# An antibody Fv against a Flavobacterium helix-turn-helix protein

The target is a Flavobacterium protein containing a Cro/C1-type helix-turn-helix DNA-binding domain.

Target sequence: MQSELDNIKETLTERIRILFMEQHNGNKLQFAKKVGCDEKTLRLVFDKNQGMTMNLFFKIAHALKVEPSELIKDLKIDFENDI

Starting Fv: VH: QVQLVQSGAEVRKPGASVKVSCKASGDTSRTQSISWVRQAPGQGLEWMGSIVPTFGTTAYAQKFQGRVTITADESTSTAYMELSSLRSEDTAIYYCARANPKSFAFDSWGKGTLVTVSS VL: DIQMTQSPSTLSASIGDRVTITCRASEGVENYLAWYQQKPGKAPKLLIYKASNLESGAPSRFSGSGSGTDFTLTISSLQPDDFATYYCQQGGFGPFTFGGGTKLEIK

Predicted structure:
């Protein structure tokens, strides 16, 4: 379960990281302002694979101008290894 | 590992356009940024722009803004770079490369496509 | 855009030498710094990512150090296969940018 959750978080974070690079040229402070969060919060998500709240997730999707459904599209959860 | 296969060498006259392809194969299941990097004879490496094929979003170096168009076809796992209004100084080897989403280093490179612009 | 200043532009060395190449960023890039090796007629090949991590398959005589603005690539004992051009690249802040390159030649 925990390794699957880490994989899911990493995949979502990779999608967000790539999109933010495209739109903000890697400027974490500028992106944090647009999202409405601390730059430290983004660093924990991007660099430490910290999970994000649903509120933060929707704020990020809004800031990236991407439908939330597109960010999680085709995200696979494999529960077979948990049994 | 991602393998990047580029289209063959091109010759163009000044003022024309060229379109170079880059087909990705191997481990392409994760979201990728495909970048184009050029190298003029005897010169260094110069990033031109990138695309995230999953979302169709692009970024361009300011030097090339307005002359370069980067596109992708997800069904064929192929990215394209088109450079217009060609000049003799656009003669270069054009590489495609994949940026690793964790490090933003280019961990996979195509072999390059020589584009020669001559009258 | 972050400017990457690489030095020296050309370096002559002998087999067995310890070689050091430096790269300076105009603004801090944390550890988002990569090093590439390029031989004539070939694509660049990633050696070091995130300043100090050796890429899989790269020889252990290569090492990277530094953070922020000042970075170093070291070859502990130069081998014949190491005569090439080396580039640094920052990848975390603004457009990706490369250093001007260091050509490593046989002395």

The site centres on the target's helical stretch from Glu10 to Gln23, the loop after it, and residues around Glu70. All structures and binding effects here come from computer prediction, not laboratory testing.

Numbering is sequential along each chain. Binder residues carry VH or VL; unmarked residues are the target's. Each step modifies the running best.

## CDR-H2 and CDR-L3

The starting Fv has no reliable pose, so its contacts are unknown. Does VH T57H + VL F93S, in CDR-H2 and CDR-L3, make the predicted association less stable?

No, it becomes more stable, giving a new running best. VH His57 rests against Leu19 and Gln23, and VL Ser93 hydrogen-bonds to the Gly26 backbone. Either could help anchor the Fv.

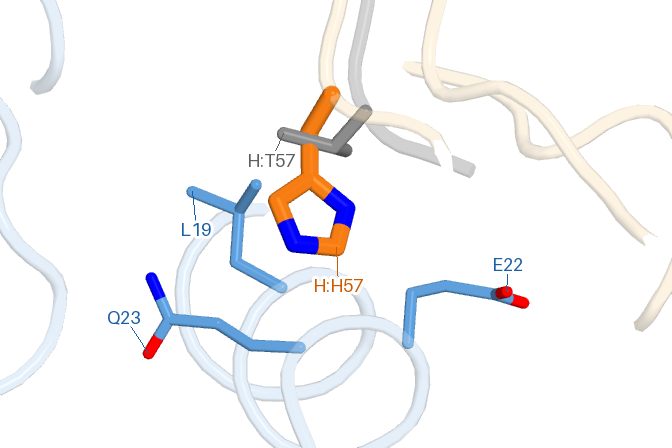
VH T57H near Leu19, Glu22 and Gln23, with the old side chain gray, the new one orange and target residues blue. Dashes in these pictures mark polar contacts in a single prediction; only those that persist from model to model count as bonds in the text.

VL Phe96, in CDR-L3, lies against Met21. What is the expected affinity change for VL F96W?

None to speak of, so the running best stands. Tryptophan also meets Met21, suggesting that either aromatic ring suits this nonpolar side chain.

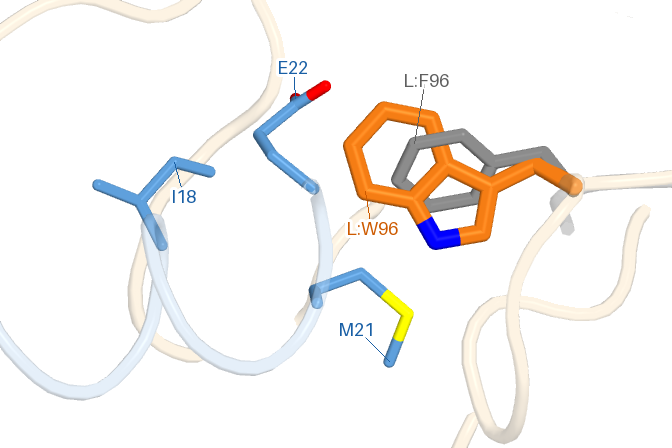
VL F96W near Ile18, Met21 and Glu22.

VH Phe55, in CDR-H2, contacts Arg15, Leu19, Glu70 and Leu71. VL Gly92 grazes Gly26 and Asn27, while VL Phe96 meets Met21. Up, down, or flat: predicted binding after VH F55R + VL G92R + VL F96G?

Sharply down, and the variant is discarded. No reliable pose remains. Losing both aromatic rings probably strips away hydrophobic contact, though the added charges may also matter.

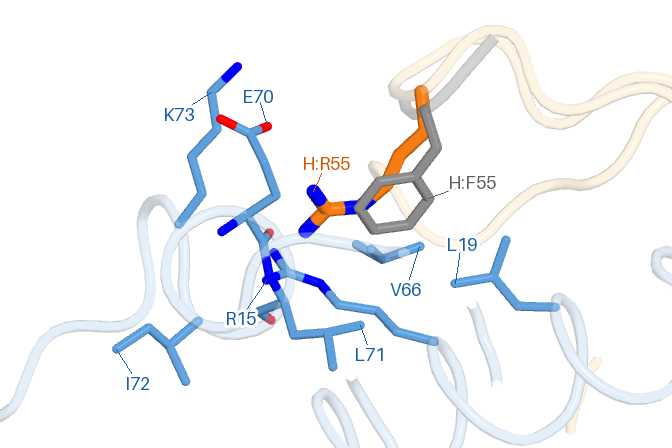
VH F55R, laid onto the earlier pose, near Arg15, Leu19, Glu70 and Leu71.

VH Thr31, in CDR-H1, touches and hydrogen-bonds to Arg15. VL Gly94 bonds backbone to backbone with Gly26, and VL Phe96 meets Met21. Does VH T31S + VL G94K + VL F96W destabilize the modelled complex?

No, it becomes more stable, and all three carry forward. The pose shifts. VH Ser31 contacts Glu14 and Arg15, and VL Trp96 stays on Met21. VL Lys94 lies along Met21 and Asn25, bonds backbone to backbone with Asn25, and forms a salt bridge with Glu22.

Elsewhere, VH Arg30 settles against the like-charged Arg15 and hydrogen-bonds to the Glu70 backbone. VL Glu30 leaves the like-charged Glu39, and VL Tyr32 loses its hydrogen bond to Asp47. The lysine's charge pairing plausibly helps, but no substitution can be credited alone.

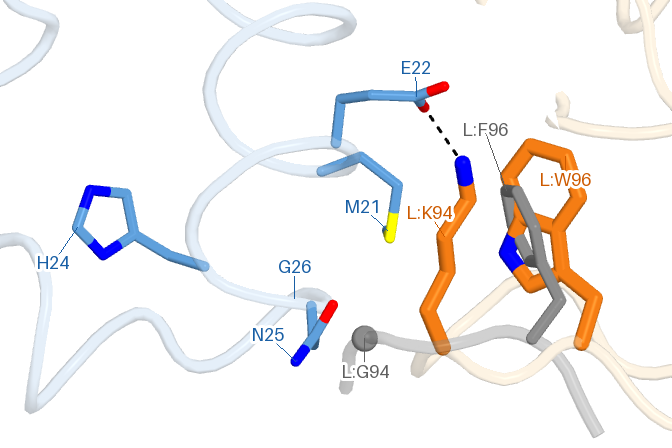
VL G94K + F96W near Met21, Glu22, Asn25 and Gly26.

## CDR-H1 and the surrounding loops

VH Ser31 touches Glu14 and Arg15, and VH Ser50, in CDR-H2, hydrogen-bonds to Glu22. What affinity change is expected for VH S31A + S50T?

A large decrease, so both serines stay. The Fv loses its defined pose. Alanine removes a hydroxyl, while threonine's extra methyl may disturb the bond to Glu22; either could be responsible.

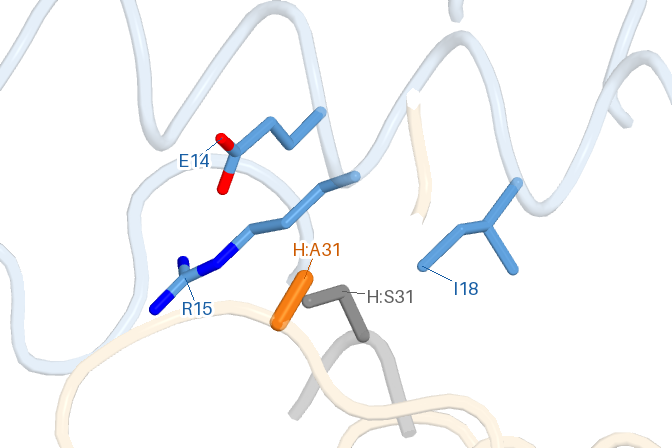
VH S31A near Glu14, Arg15 and Ile18.

VH Arg30, in CDR-H1, lies against the like-charged Arg15 and Lys73, and grips Glu70 by a salt bridge and a hydrogen bond to its backbone. Up, down, or flat: predicted binding after VH R30H?

Down, so arginine stays. Histidine only brushes Glu14, which VH Ser31 no longer contacts. A shorter, mostly neutral side chain probably cannot reach and pair with Glu70.

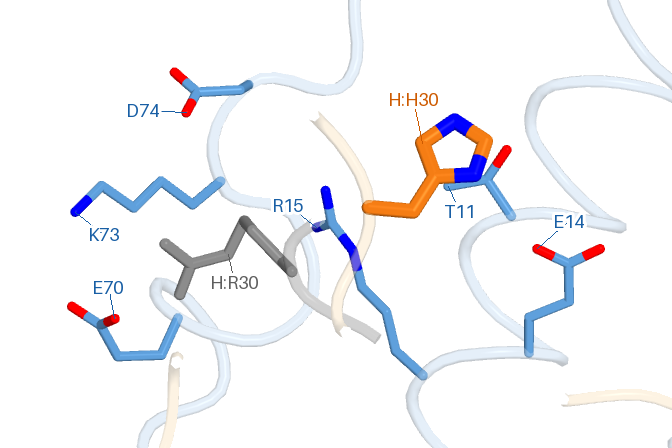
VH R30H near Glu14, Arg15, Glu70 and Lys73.

VL Gly92, in CDR-L3, now skims Met21, Asn25 and Gly26. Does VL G92A make the predicted association less stable?

No, stability is about the same, and glycine is kept. Alanine skims the same residues, and VL Tyr32 regains its hydrogen bond to Asp47 without evident benefit.

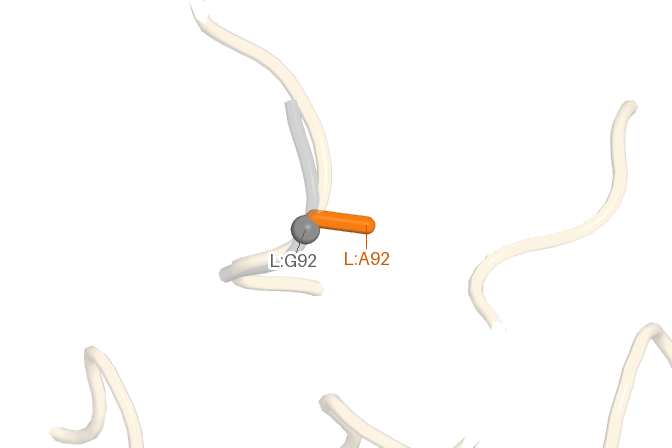
VL G92A, with no target residue close enough to draw.

VH Ser33, in CDR-H1, touches Ile18. VH Phe104, in CDR-H3, covers Arg17, Ile18 and Met21, while VL Val29, in CDR-L1, makes no consistent contact. What is the expected affinity change for VH S33E + VH F104L + VL V29I?

A large decrease, and the variant is dropped. It cannot be placed reliably. A charge beside nonpolar Ile18 and the loss of the aromatic ring are both plausible causes.

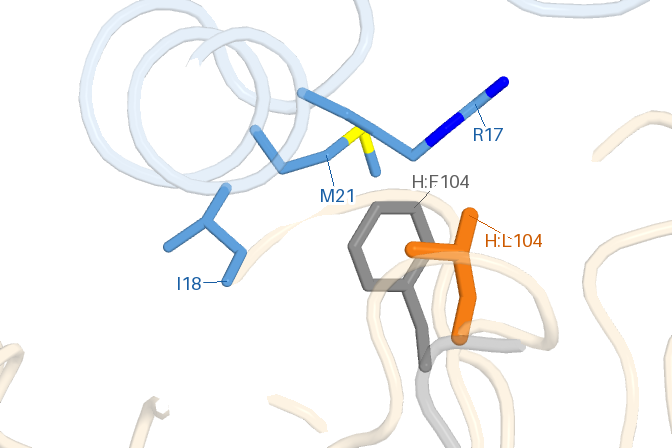
VH F104L near Arg17, Ile18 and Met21.

## CDR-H2 and the edge of CDR-L3

VH His57 contacts Leu19, Glu22 and Gln23, hydrogen-bonding to the last. Up, down, or flat: predicted binding after VH H57N?

Up, making this the running best. Asparagine keeps Glu22 and Gln23 but gives up Leu19 and the hydrogen bond. A smaller polar group may fit more comfortably, though the contacts do not explain the gain.

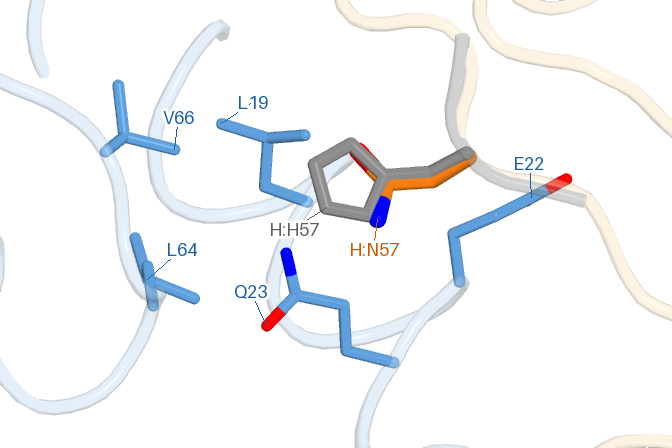
VH H57N near Leu19, Glu22 and Gln23.

VH Val52, in CDR-H2, sits against Ile18 and Glu22. Does VH V52P destabilize the modelled complex?

Yes, greatly, so valine stays. Proline retains only Glu22, and the pose shifts. VL Tyr32 meets Arg17 and VL Ser93 meets Gly26, but VH Arg30 loses Arg15 and the Glu70 backbone. Proline's rigid ring may distort the loop as well as uncovering Ile18.

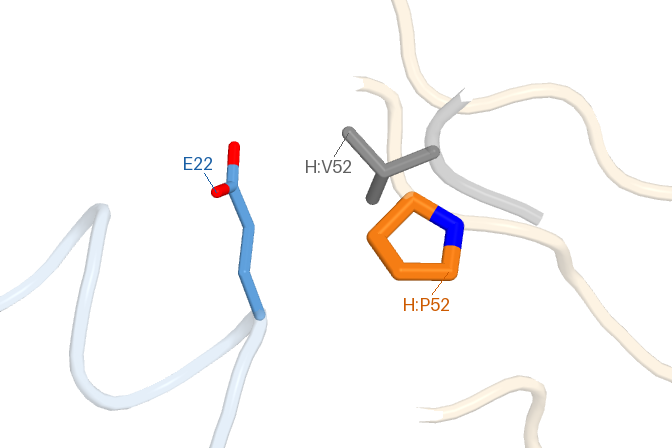
VH V52P near Glu22, with the old binder laid onto the new pose.

VL Gly92 still grazes Met21, Asn25 and Gly26. What is the expected affinity change for VL G92A, now alongside VH Asn57?

A large decrease, so glycine stays. Local contacts are unchanged, but VH Arg30 trades Arg15 and the Glu70 backbone for a salt bridge with Glu14. Nothing beside the alanine explains this, and its earlier neutrality suggests dependence on context or variability in the prediction.

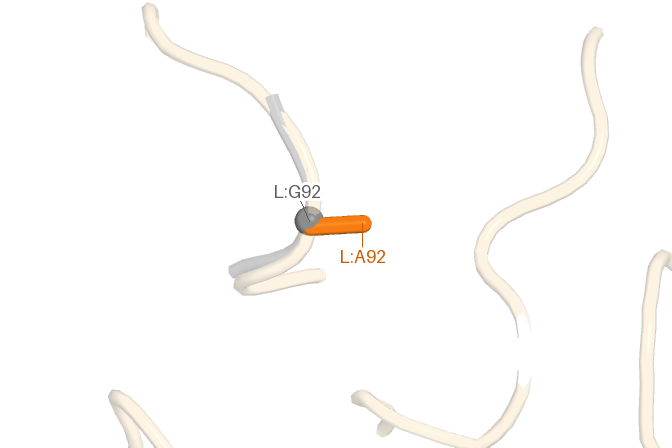
VL G92A, with no target residue in drawing range.

VH Thr54, in CDR-H2, has no persistent target contact. Up, down, or flat: predicted binding after VH T54S?

Up, and serine carries forward. It makes no steady contact either, but VH Phe55 gains Leu71, VH Asn57 gains Leu19, and VH Ala59 gains Glu22. Removing a methyl may let the loop settle closer.

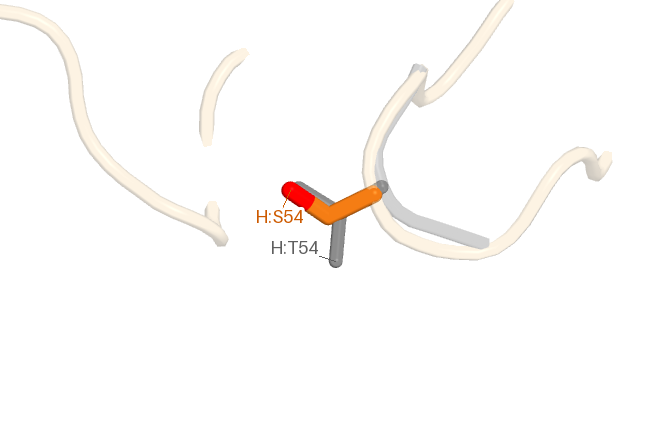
VH T54S, with no target residue near enough to show.

## CDR-H3 and its flanking loops

VH Ser50 hydrogen-bonds to Glu22, VH Phe104 covers Arg17, Ile18 and Met21, and VL Gly92 skims Met21, Asn25 and Gly26. Does VH S50N + VH F104T + VL G92A make the predicted association less stable?

Yes, much less, and the running best stands. No dependable pose emerges. Threonine probably covers the nonpolar patch poorly, and asparagine may misfit beside Glu22, but the effects cannot be separated.

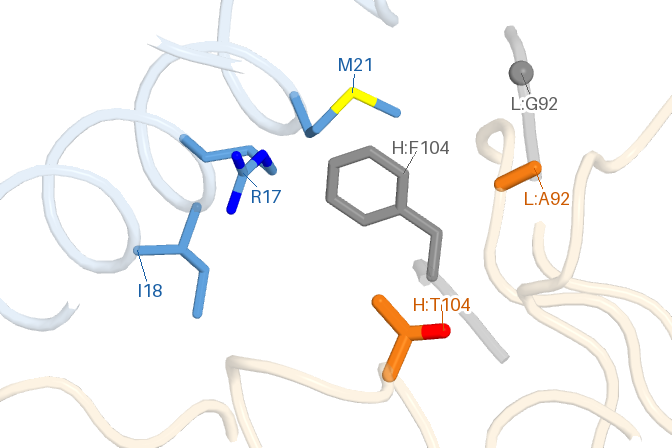
VH F104T + VL G92A, with Arg17, Ile18 and Met21.

VH Asn100, in CDR-H3, makes no lasting contact, and VL Gly92 only brushes the target. What affinity change is expected for VH N100D + VL G92A?

None to speak of, and neither is kept. Aspartate stays clear of the target, while alanine grazes Met21, Asn25 and Gly26. This argues against a simple clash at VL position 92.

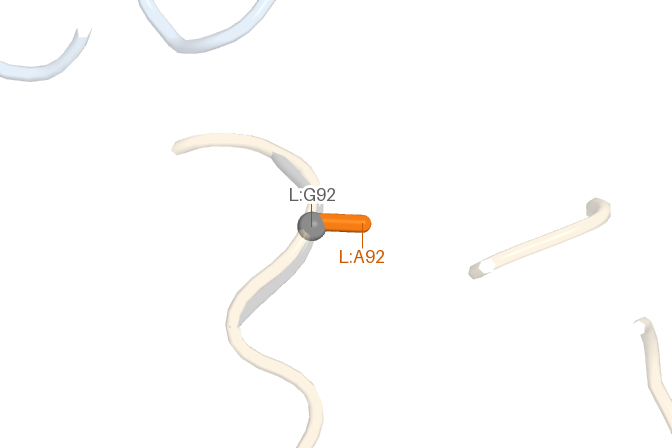
VL G92A, with no target residue close enough to appear.

VH Arg30 holds Glu70 from between Arg15 and Lys73. Up, down, or flat: predicted binding after VH R30A?

Sharply down, so arginine remains. Alanine merely grazes Arg15. VH Asn57 also loses Gln23, VH Lys102 its packing against Glu14, and VH Phe104 its contact with Ile18. As with histidine, losing the Glu70 anchor seems to loosen other contacts.

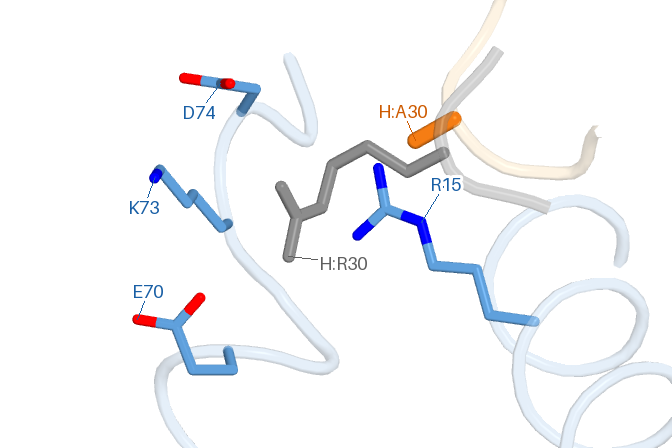
VH R30A near Arg15, Glu70 and Lys73.

VL Trp96 rests on Met21. Does VL W96I destabilize the modelled complex?

Yes, greatly, so tryptophan stays. Isoleucine makes no steady contact. Since phenylalanine and tryptophan both reach Met21, ring size and shape probably matter beyond hydrophobicity alone.

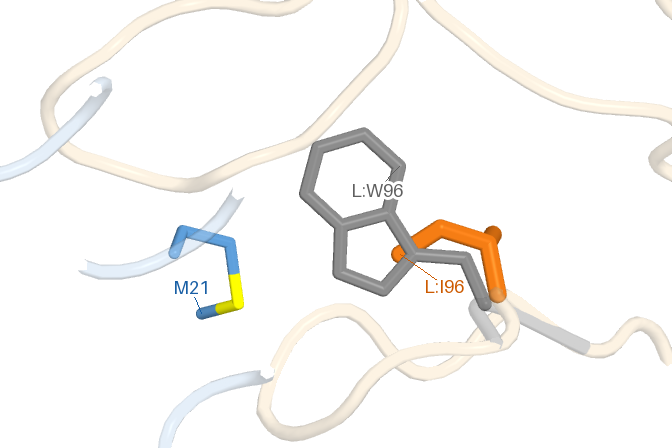
VL W96I near Met21.

## The whole interface

The best design differs from the start by VH T31S + T54S + T57N and VL F93S + G94K + F96W. It is predicted to bind far better, with a confidently modelled interface.

Final Fv: VH: QVQLVQSGAEVRKPGASVKVSCKASGDTSRSQSISWVRQAPGQGLEWMGSIVPSFGNTAYAQKFQGRVTITADESTSTAYMELSSLRSEDTAIYYCARANPKSFAFDSWGKGTLVTVSS VL: DIQMTQSPSTLSASIGDRVTITCRASEGVENYLAWYQQKPGKAPKLLIYKASNLESGAPSRFSGSGSGTDFTLTISSLQPDDFATYYCQQGGSKPWTFGGGTKLEIK

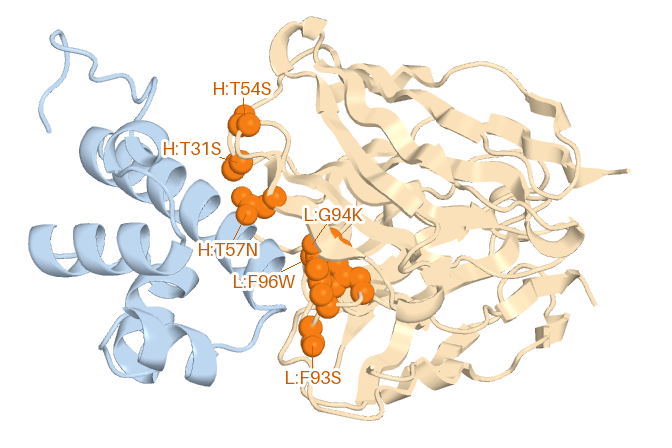
The final complex, with the target pale blue, the binder pale orange and side chains that differ from the start as orange spheres.

The predictions favor hydrophobic cover along the target helix: VH Val52 on Ile18, an aromatic at VL 96 on Met21, VH Phe104 across both, and VH Phe55 on Leu19, Val66 and Leu71. Support for these phenylalanines comes only from combined substitutions.

Around that core, they favor long, positive side chains facing glutamates, most clearly VH Arg30 at Glu70. VL Lys94 likewise pairs with Glu22 and VH Lys102 with Glu14, while VL Glu30 pairs with Lys28 and Arg43. Small polar residues suit VH 31, 33, 50, 54 and 57, and VL Ser93 bonds to the Asn25 backbone.

They disfavor shortening VH Arg30, placing proline at VH 52 and giving up the aromatic rings. Alanine at VL 92 brings no predicted gain, so glycine is the safer choice.